# Nanobody mutations at the surface of a flavin reductase-like protein

The starting design is a 118-residue nanobody that rests mainly its CDR2 and CDR3 loops against the target, a bacterial flavin reductase-like domain-containing protein. All structures and binding effects described here are computed; none has been measured.

Target sequence: MKEIQVKDLQLNPMTLISDGWMLITAGNEQNGFNTMTASWGHLGAIWGTNKGLPTATVYIRPQRYTKEFVDREEEFTLSFFSNDYKRQLAYLGTHSGRDEDKVAKMGLTPEFVDNTTYFKEADLVLVCRKIYKAPLVEEGFLDKKLITENYPEKDFHTMYIGEITRVLTR

Starting nanobody: ELQLVESGGGLVQAGGSLTVSCAASGRWISSFHMGWSRQAPGKERELVAVIFTRGFIYYADTVKGRFTISRDNAKNTLYLQMNSLKPEDTAMYYCAAHLHASPDPDYWGQGTQVTVSG

A model of the two together, with the target as the first chain:
Amino acid sequence: MKEIQVKDLQLNPMTLISDGWMLITAGNEQNGFNTMTASWGHLGAIWGTNKGLPTATVYIRPQRYTKEFVDREEEFTLSFFSNDYKRQLAYLGTHSGRDEDKVAKMGLTPEFVDNTTYFKEADLVLVCRKIYKAPLVEEGFLDKKLITENYPEKDFHTMYIGEITRVLTR
Amino acid sequence: ELQLVESGGGLVQAGGSLTVSCAASGRWISSFHMGWSRQAPGKERELVAVIFTRGFIYYADTVKGRFTISRDNAKNTLYLQMNSLKPEDTAMYYCAAHLHASPDPDYWGQGTQVTVSG
């Protein structure tokens, strides 16, 4: 993979994330890593002194094993794949790294960058420095139907915003 | 609240075919990733097939090419067509619904028993 500038990205975040899915990964070779499939998130810009910092936003439920890794580490990665890897993403989203070495079972190759992990088979990798974390709170839902439809156990996602510090592309 | 009720299980000869169904109520299954899992005696539950909200379909390697998952959104019903059945397909089959991709479904049915003899 080669490194590019964030300004040179050409993509549609709506279809990239929702239709293409991504792996949220945190941890490193020394401390161990874990990953999960996600189809919710945002790419954009917020904060900064002159213009917005390029950022990615991800959402993780409290019971996900990967949440422990994202909470522990200063960095996380987002890995995006061609449709040829959809089966692996489906598996990684429906099986827990608590129970098995799901990455090895799916034949994905971990690669280490800075203090985090991505996958060799990815087409695009966003290396993110965690800069903001907050749980979604019940009072913030202006459309209460979202609570009843998505949080019957009141297991609200934690929102994480990371500054995109490196972009790796194929 | 989504409720799931499986039916159509039974005894079938090896090499035979069977369709199990999952009738849903309370919410529309079009809003969920819908799947089938199975559990054989003394074994852990394993994922068999999932149809995702956008139409992608996952099959476990052990059933790929033999089983077909489908849904009828108008009838609010999920199906699993099982062909070329083997004794190792003997299990309790569970319908499951996920609000998003996750290892733990948000809703389960009670299960329907499929037994393959011979």

Numbering runs sequentially along each chain and follows no antibody scheme. In CDR2, binder Phe52, Phe56 and Tyr58 cover target Trp21 and the helical residues Lys86, Arg87, Ala90 and Tyr91, while binder Arg54 forms a salt bridge with target Asp19. In CDR3, binder Leu99 meets target Asn150, binder His100 and Ala101 reach target Arg61 and Arg64, and binder Ser102 and Pro103 follow the target from Gly93 to Ser96. Binder Arg27 in CDR1 hydrogen-bonds to the backbone of target Glu149, and the framework's Asp61 pairs with target Arg87.

Every mutation is in the binder. Each mutant is compared with the parent sequence, meaning the best design up to that point.

## Pro103Asn

With Pro103Asn, binding is expected to fall sharply relative to the parent sequence. The proline lies against target Thr94, His95 and Ser96, and its ring restricts the CDR3 backbone. The mutant cannot be placed reliably on the target, so a loss of loop shape is only an inference. Proline stays.

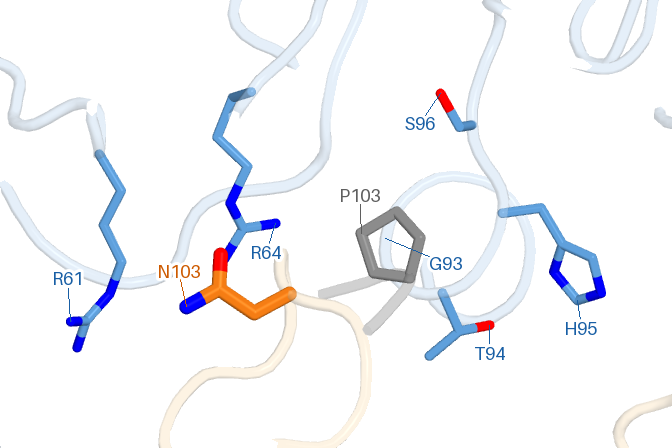
Pro103Asn, laid onto the parent's pose near target Arg61, Arg64 and Gly93 to Ser96, with the old side chain gray, the new one orange and target residues blue. These views use one predicted model apiece and draw its polar contacts as dashes; the text goes by what most predictions agree on, which may be fewer bonds.

## Tyr59Asp + Leu99Tyr

Taking the parent sequence as the baseline, Tyr59Asp + Leu99Tyr greatly lowers predicted affinity. In the parent, Tyr59 grazes target Arg87 and Leu99 rests on target Asn150. The mutant has no dependable pose, and the effect of the new charge cannot be separated from that of the bulkier ring. Neither is kept.

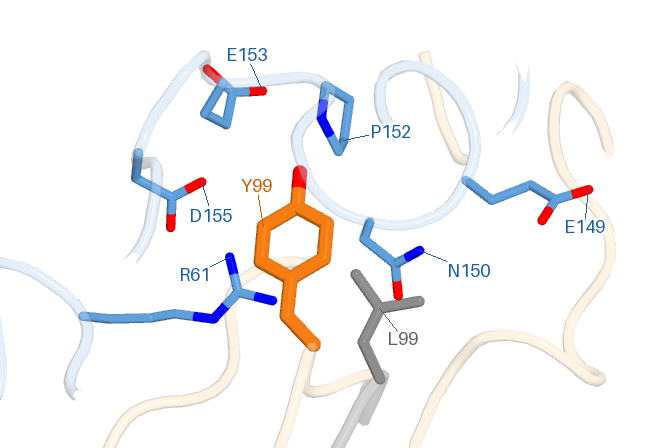
Leu99Tyr near target Arg61, Glu149, Asn150 and Pro152.

## His100Asp

Against the target, His100Asp is predicted to perform far better than the parent sequence. Histidine touches and hydrogen-bonds to target Arg61, whereas aspartate forms salt bridges with both target Arg61 and Arg64. A negative charge plausibly suits these arginines better than a mostly neutral ring does. Nearby, the hydrogen bond to target Arg64 passes from the backbone of binder Ala101 to binder Ser102. Asp100 joins the parent sequence.

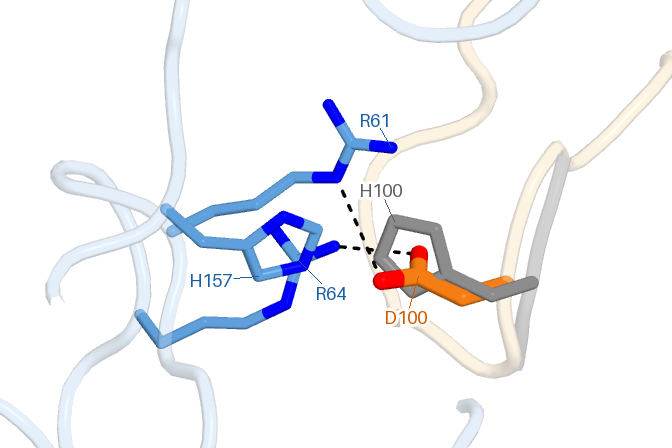
His100Asp with target Arg61, Arg64 and His157.

## Ser102Leu

Once Ser102Leu is introduced, binding is expected to drop far below that of the parent sequence. Leucine preserves the backbone hydrogen bond with target Gly93 and still touches target Arg64, but lacks the hydroxyl to hydrogen-bond to that arginine. A larger, nonpolar group probably fits this charged spot poorly. Serine stays.

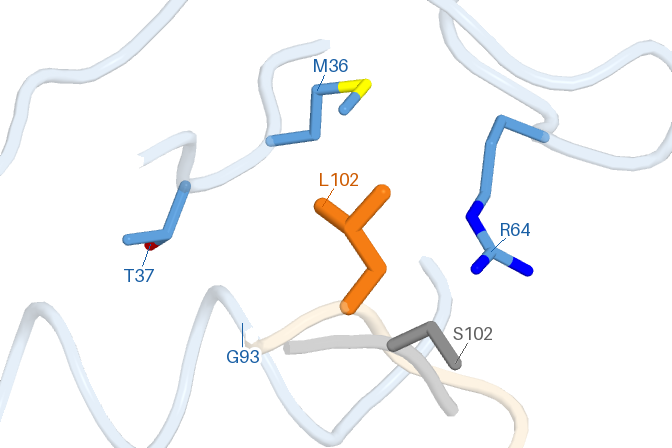
Ser102Leu with target Met36, Thr37, Arg64 and Gly93.

## Asp106Ser

Relative to the parent sequence, Asp106Ser lowers computed affinity. The aspartate sits near target Asp155, while serine makes no lasting target contact. Removing a like-charge repulsion would ordinarily help, so the contacts do not explain this result. Aspartate is retained.

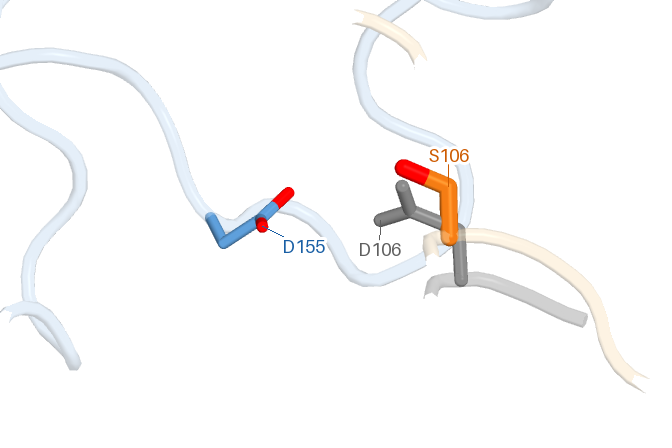
Asp106Ser beside target Asp155.

## Tyr59Asn + Tyr107Phe

The Tyr59Asn + Tyr107Phe mutant fares far worse than the parent sequence in the predictions. Binder position 59 loses the backbone hydrogen bond it now makes to target Arg87, and position 107 slips to a glancing contact with target Pro152. The backbone bond between binder Ser102 and target Gly93 also disappears. Neither mutation can be blamed alone, and both are dropped.

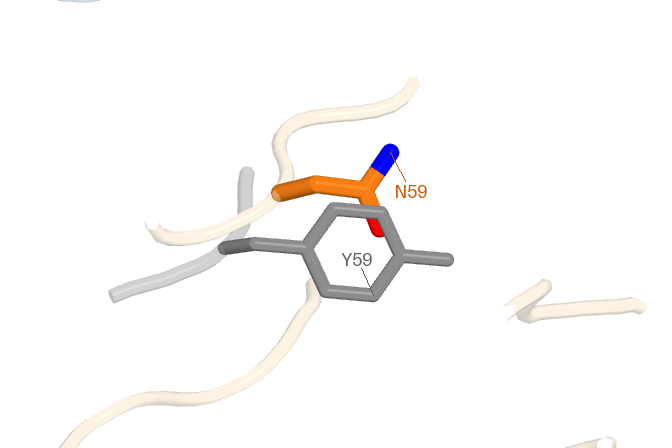
Tyr59Asn, with no target residue close enough to be drawn.

## Pro103Ser

With Pro103Ser, binding is expected to decrease greatly from that of the parent sequence. Serine keeps contact with target His95 and Ser96 but no longer lies against Thr94. New backbone hydrogen bonds from CDR3 to target Gly93 and Thr94 do not compensate, suggesting that proline's rigidity matters more. Proline remains.

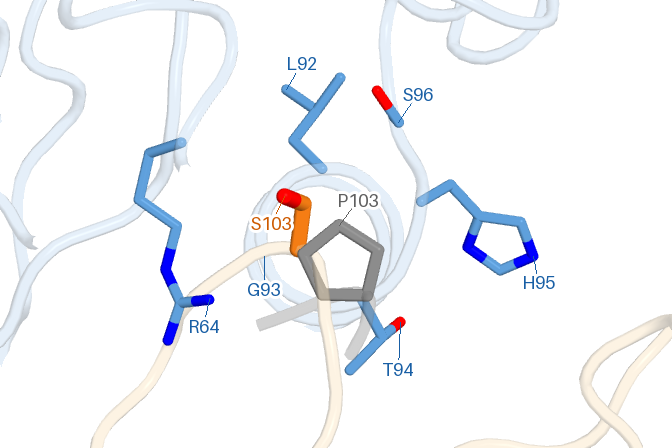
Pro103Ser with target Arg64 and Leu92 to Ser96.

## Arg54Asn

Compared with the parent sequence, Arg54Asn cuts predicted affinity steeply. Arginine forms a salt bridge with target Asp19 and a hydrogen bond with target Ser18; the shorter, neutral asparagine touches target Trp21 instead. The pose also shifts, and binder Tyr59 loses its bond to target Arg87, so the cost may extend beyond the local contacts. The mutation is set aside.

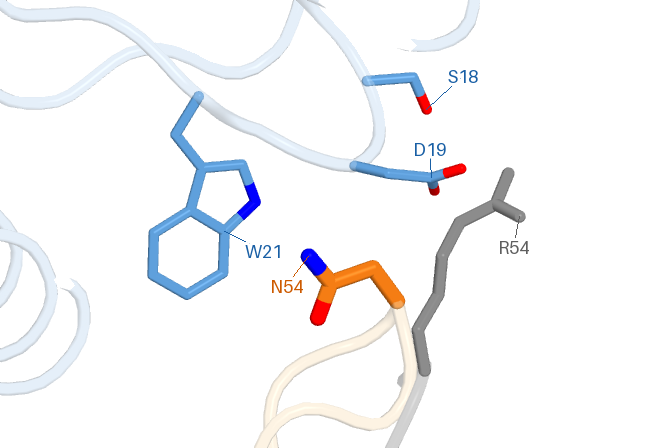
Arg54Asn with target Ser18, Asp19 and Trp21.

## Pro103Asn in the Asp100 background

Here Pro103Asn is predicted to perform far worse than the parent sequence. Like serine, asparagine gains a backbone hydrogen bond with target Gly93 and keeps target His95 and Ser96 while leaving Thr94. This again suggests that a flexible polar residue cannot replace the ring. The parent is unchanged.

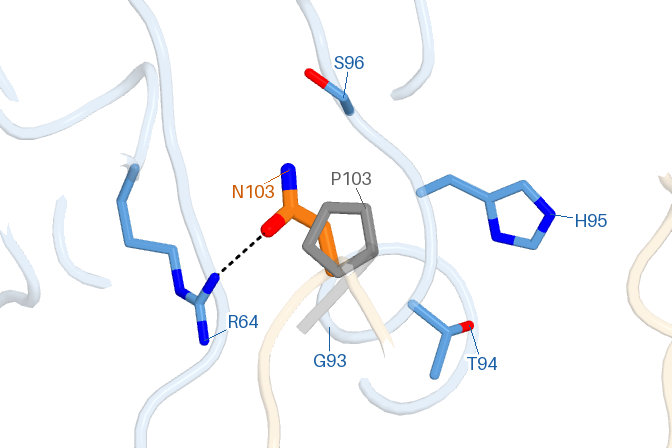
Pro103Asn with target Arg64 and Gly93 to Ser96.

## Phe56Glu + Pro103Ala

Once Phe56Glu + Pro103Ala is made, binding is expected to be much weaker than for the parent sequence. The parent's Phe56 lies across target Lys86, Arg87 and Ala90, but no reliable pose emerges for the mutant. Losing proline could be enough, judging from its other replacements, although this pair does not isolate it. Neither mutation is kept.

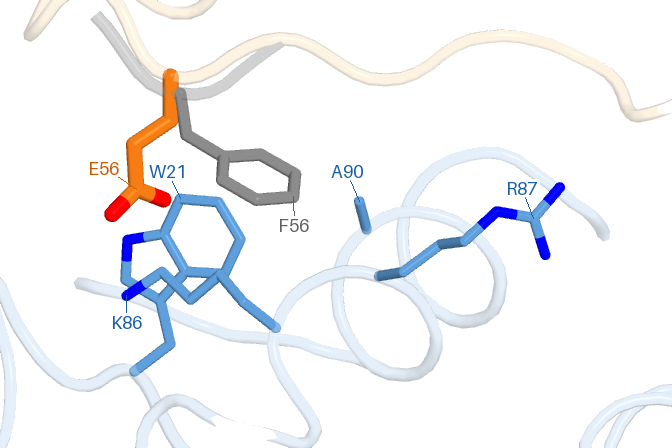
Phe56Glu, laid onto the parent's pose, with target Trp21, Lys86, Arg87 and Ala90.

## Ala101Phe

With the parent sequence as the baseline, Ala101Phe greatly raises predicted affinity. Alanine touches only target Gly93. The phenyl ring also reaches target Trp21, the strand residues Thr37 and Ala38, and Ser39, and the backbone regains its hydrogen bond to target Arg64. Filling this space apparently outweighs the loss of binder Ser102's bond to that arginine and binder Pro103's contact with target Thr94. Phe101 is carried forward.

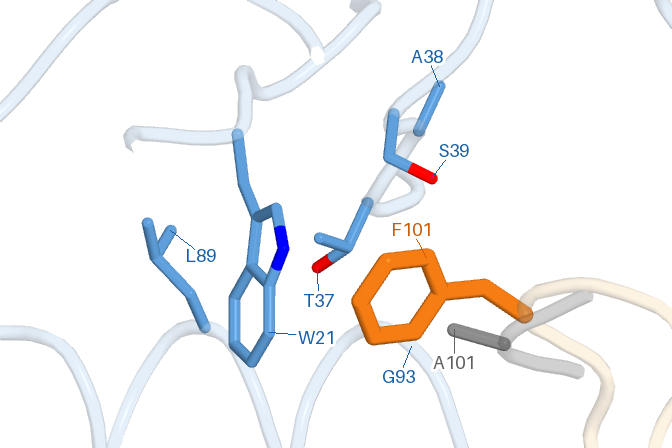
Ala101Phe with target Trp21, Thr37, Ala38, Ser39 and Gly93.

## Leu99Val

Against the target, Leu99Val is modelled as on par with the parent sequence. Leucine touches target Asn150 and Pro152, while the shorter valine reaches only Asn150, and binder Tyr107 picks up the Pro152 contact. The position seems to tolerate a smaller aliphatic group, but with no gain, leucine stays.

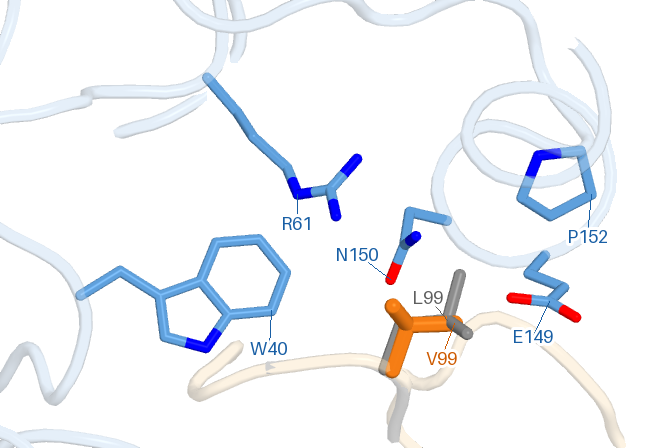
Leu99Val with target Trp40, Arg61, Asn150 and Pro152.

## Phe52Tyr

With Phe52Tyr, binding is expected to decrease relative to the parent sequence. The ring still meets target Trp21 and Ala90 but loses Thr94, and binder Phe56 loses target Ala90. The added hydroxyl may disturb how these neighbouring rings settle on the helix. Phenylalanine is retained.

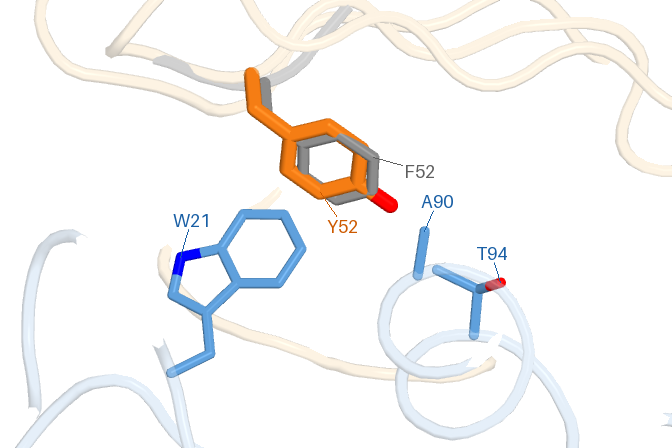
Phe52Tyr with target Trp21, Ala90 and Thr94.

## Arg54Thr + His98Arg

Set against the parent sequence, Arg54Thr + His98Arg raises computed affinity. Threonine gives up the salt bridge to target Asp19 and leans on target Trp21. Binder Arg98 reaches target Thr94, where histidine had no persistent contact. The salt bridge is therefore dispensable in this combination. Asparagine at binder position 54 also touched Trp21 yet fared badly, so that contact alone is no explanation, and credit cannot be divided. Both mutations enter the parent sequence.

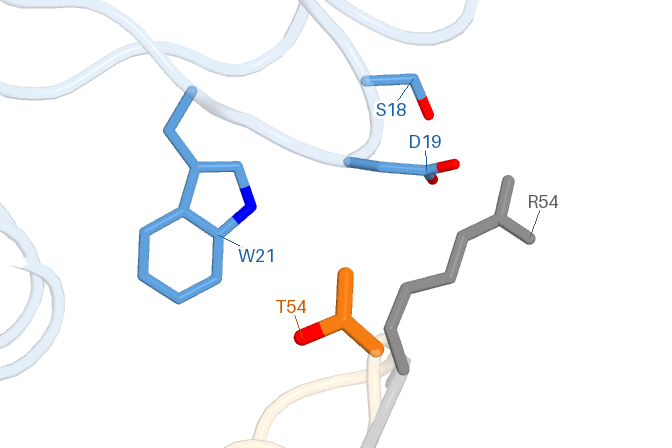
Arg54Thr with target Ser18, Asp19 and Trp21.

## Phe56Asp + Asp100Glu

The Phe56Asp + Asp100Glu mutant is predicted to perform about as well as the parent sequence. Binder Asp56 trades contact with target Arg87 and Ala90 for a salt bridge to target Lys86. Binder Glu100 keeps the salt bridge to target Arg61 and the hydrogen bond to target His157, but loses the bridge to Arg64. Gains and losses may cancel, or both changes may be nearly neutral. The parent stands.

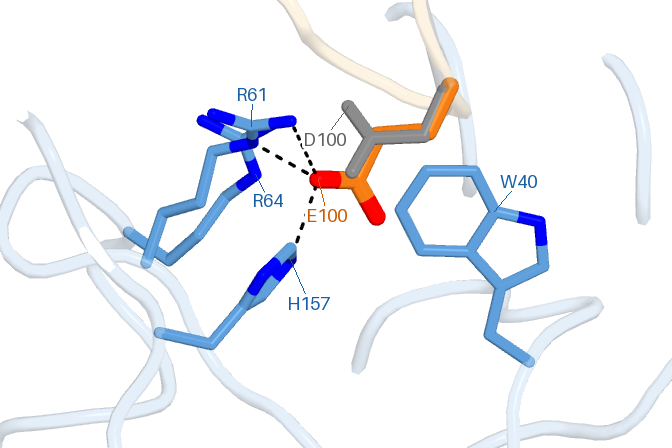
Asp100Glu with target Trp40, Arg61, Arg64 and His157.

## Phe101Lys

Once Phe101Lys is introduced, binding is expected to weaken relative to the parent sequence. Lysine runs along target Trp21, Thr37 and Gly93 and hydrogen-bonds to Ser39, but contact with target Ala38 and the backbone bond to target Arg64 are lost. A flexible, charged chain probably fills this space less well than a flat ring. Phenylalanine stays.

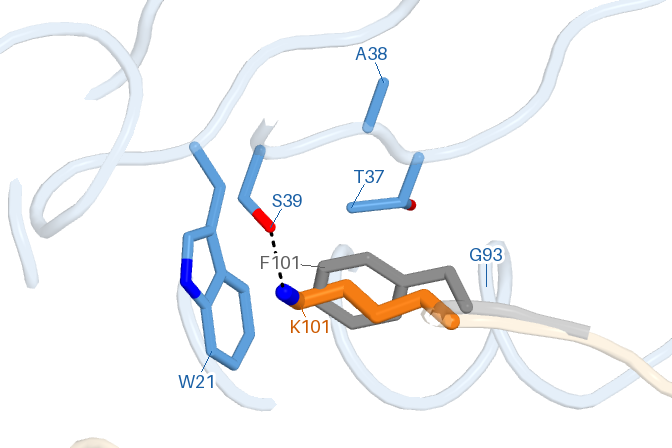
Phe101Lys with target Trp21, Thr37, Ala38, Ser39 and Gly93.

## Phe101Pro

From the baseline of the parent sequence, Phe101Pro lowers predicted affinity. Proline touches only target Thr37 and Ser39, giving up Trp21, Ala38 and Gly93 along with the backbone bond to target Arg64. Its compact ring is likely too small to span the site, and it is not adopted.

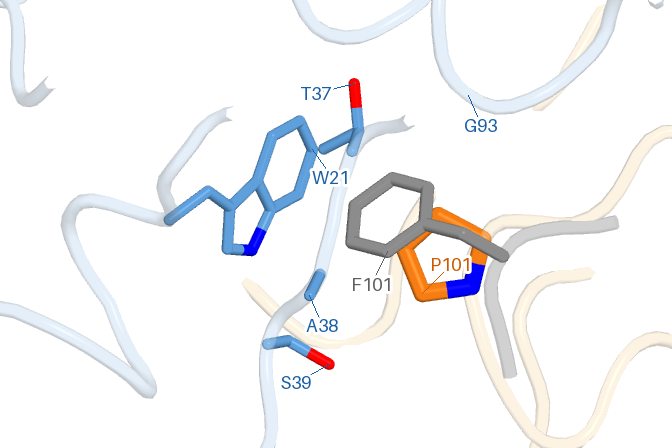
Phe101Pro with target Trp21, Thr37, Ala38, Ser39 and Gly93.

## His100Asp + Ala101Phe + Arg54Thr + His98Arg

The best design of the series carries these four mutations. It is predicted to bind far better than the starting design, and its interface is modelled with confidence.

Final nanobody: ELQLVESGGGLVQAGGSLTVSCAASGRWISSFHMGWSRQAPGKERELVAVIFTTGFIYYADTVKGRFTISRDNAKNTLYLQMNSLKPEDTAMYYCAARLDFSPDPDYWGQGTQVTVSG

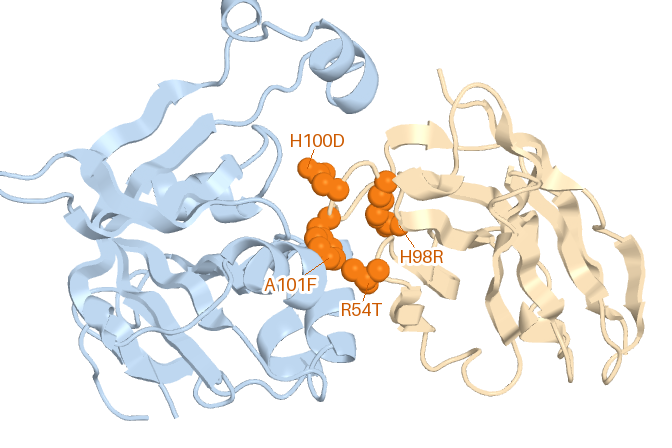
The whole final complex, with the target pale blue, the binder pale orange and the side chains that differ from the start as orange spheres.

## What this target wants from a binder

The predictions place the greatest weight on binder positions 100 to 103. They favor an acid at 100, facing target Arg61 and Arg64, and an aromatic ring at 101, spanning target Trp21 and Thr37 to Ser39. They prefer small, polar serine to leucine at 102, and proline to every replacement tried at 103. Position 99 accepts leucine or valine.

In CDR2, the predictions favor phenylalanine at 52, against target Trp21, Ala90 and Thr94. Binder position 56 can cover the target helix with phenylalanine or, alongside Glu100, pair with target Lys86 through aspartate. Binder Thr54 and Arg98 are favored together, with their separate contributions unknown.

In the binder, the predictions argue against replacing Pro103, and against lysine or proline at 101, tyrosine at 52, asparagine at 54 and serine at 106. Both pairs that alter Tyr59 are also disfavored. Overall, they favor a CDR3 that matches the target's arginines with negative charge and fills the space beside target Trp21 while keeping its proline.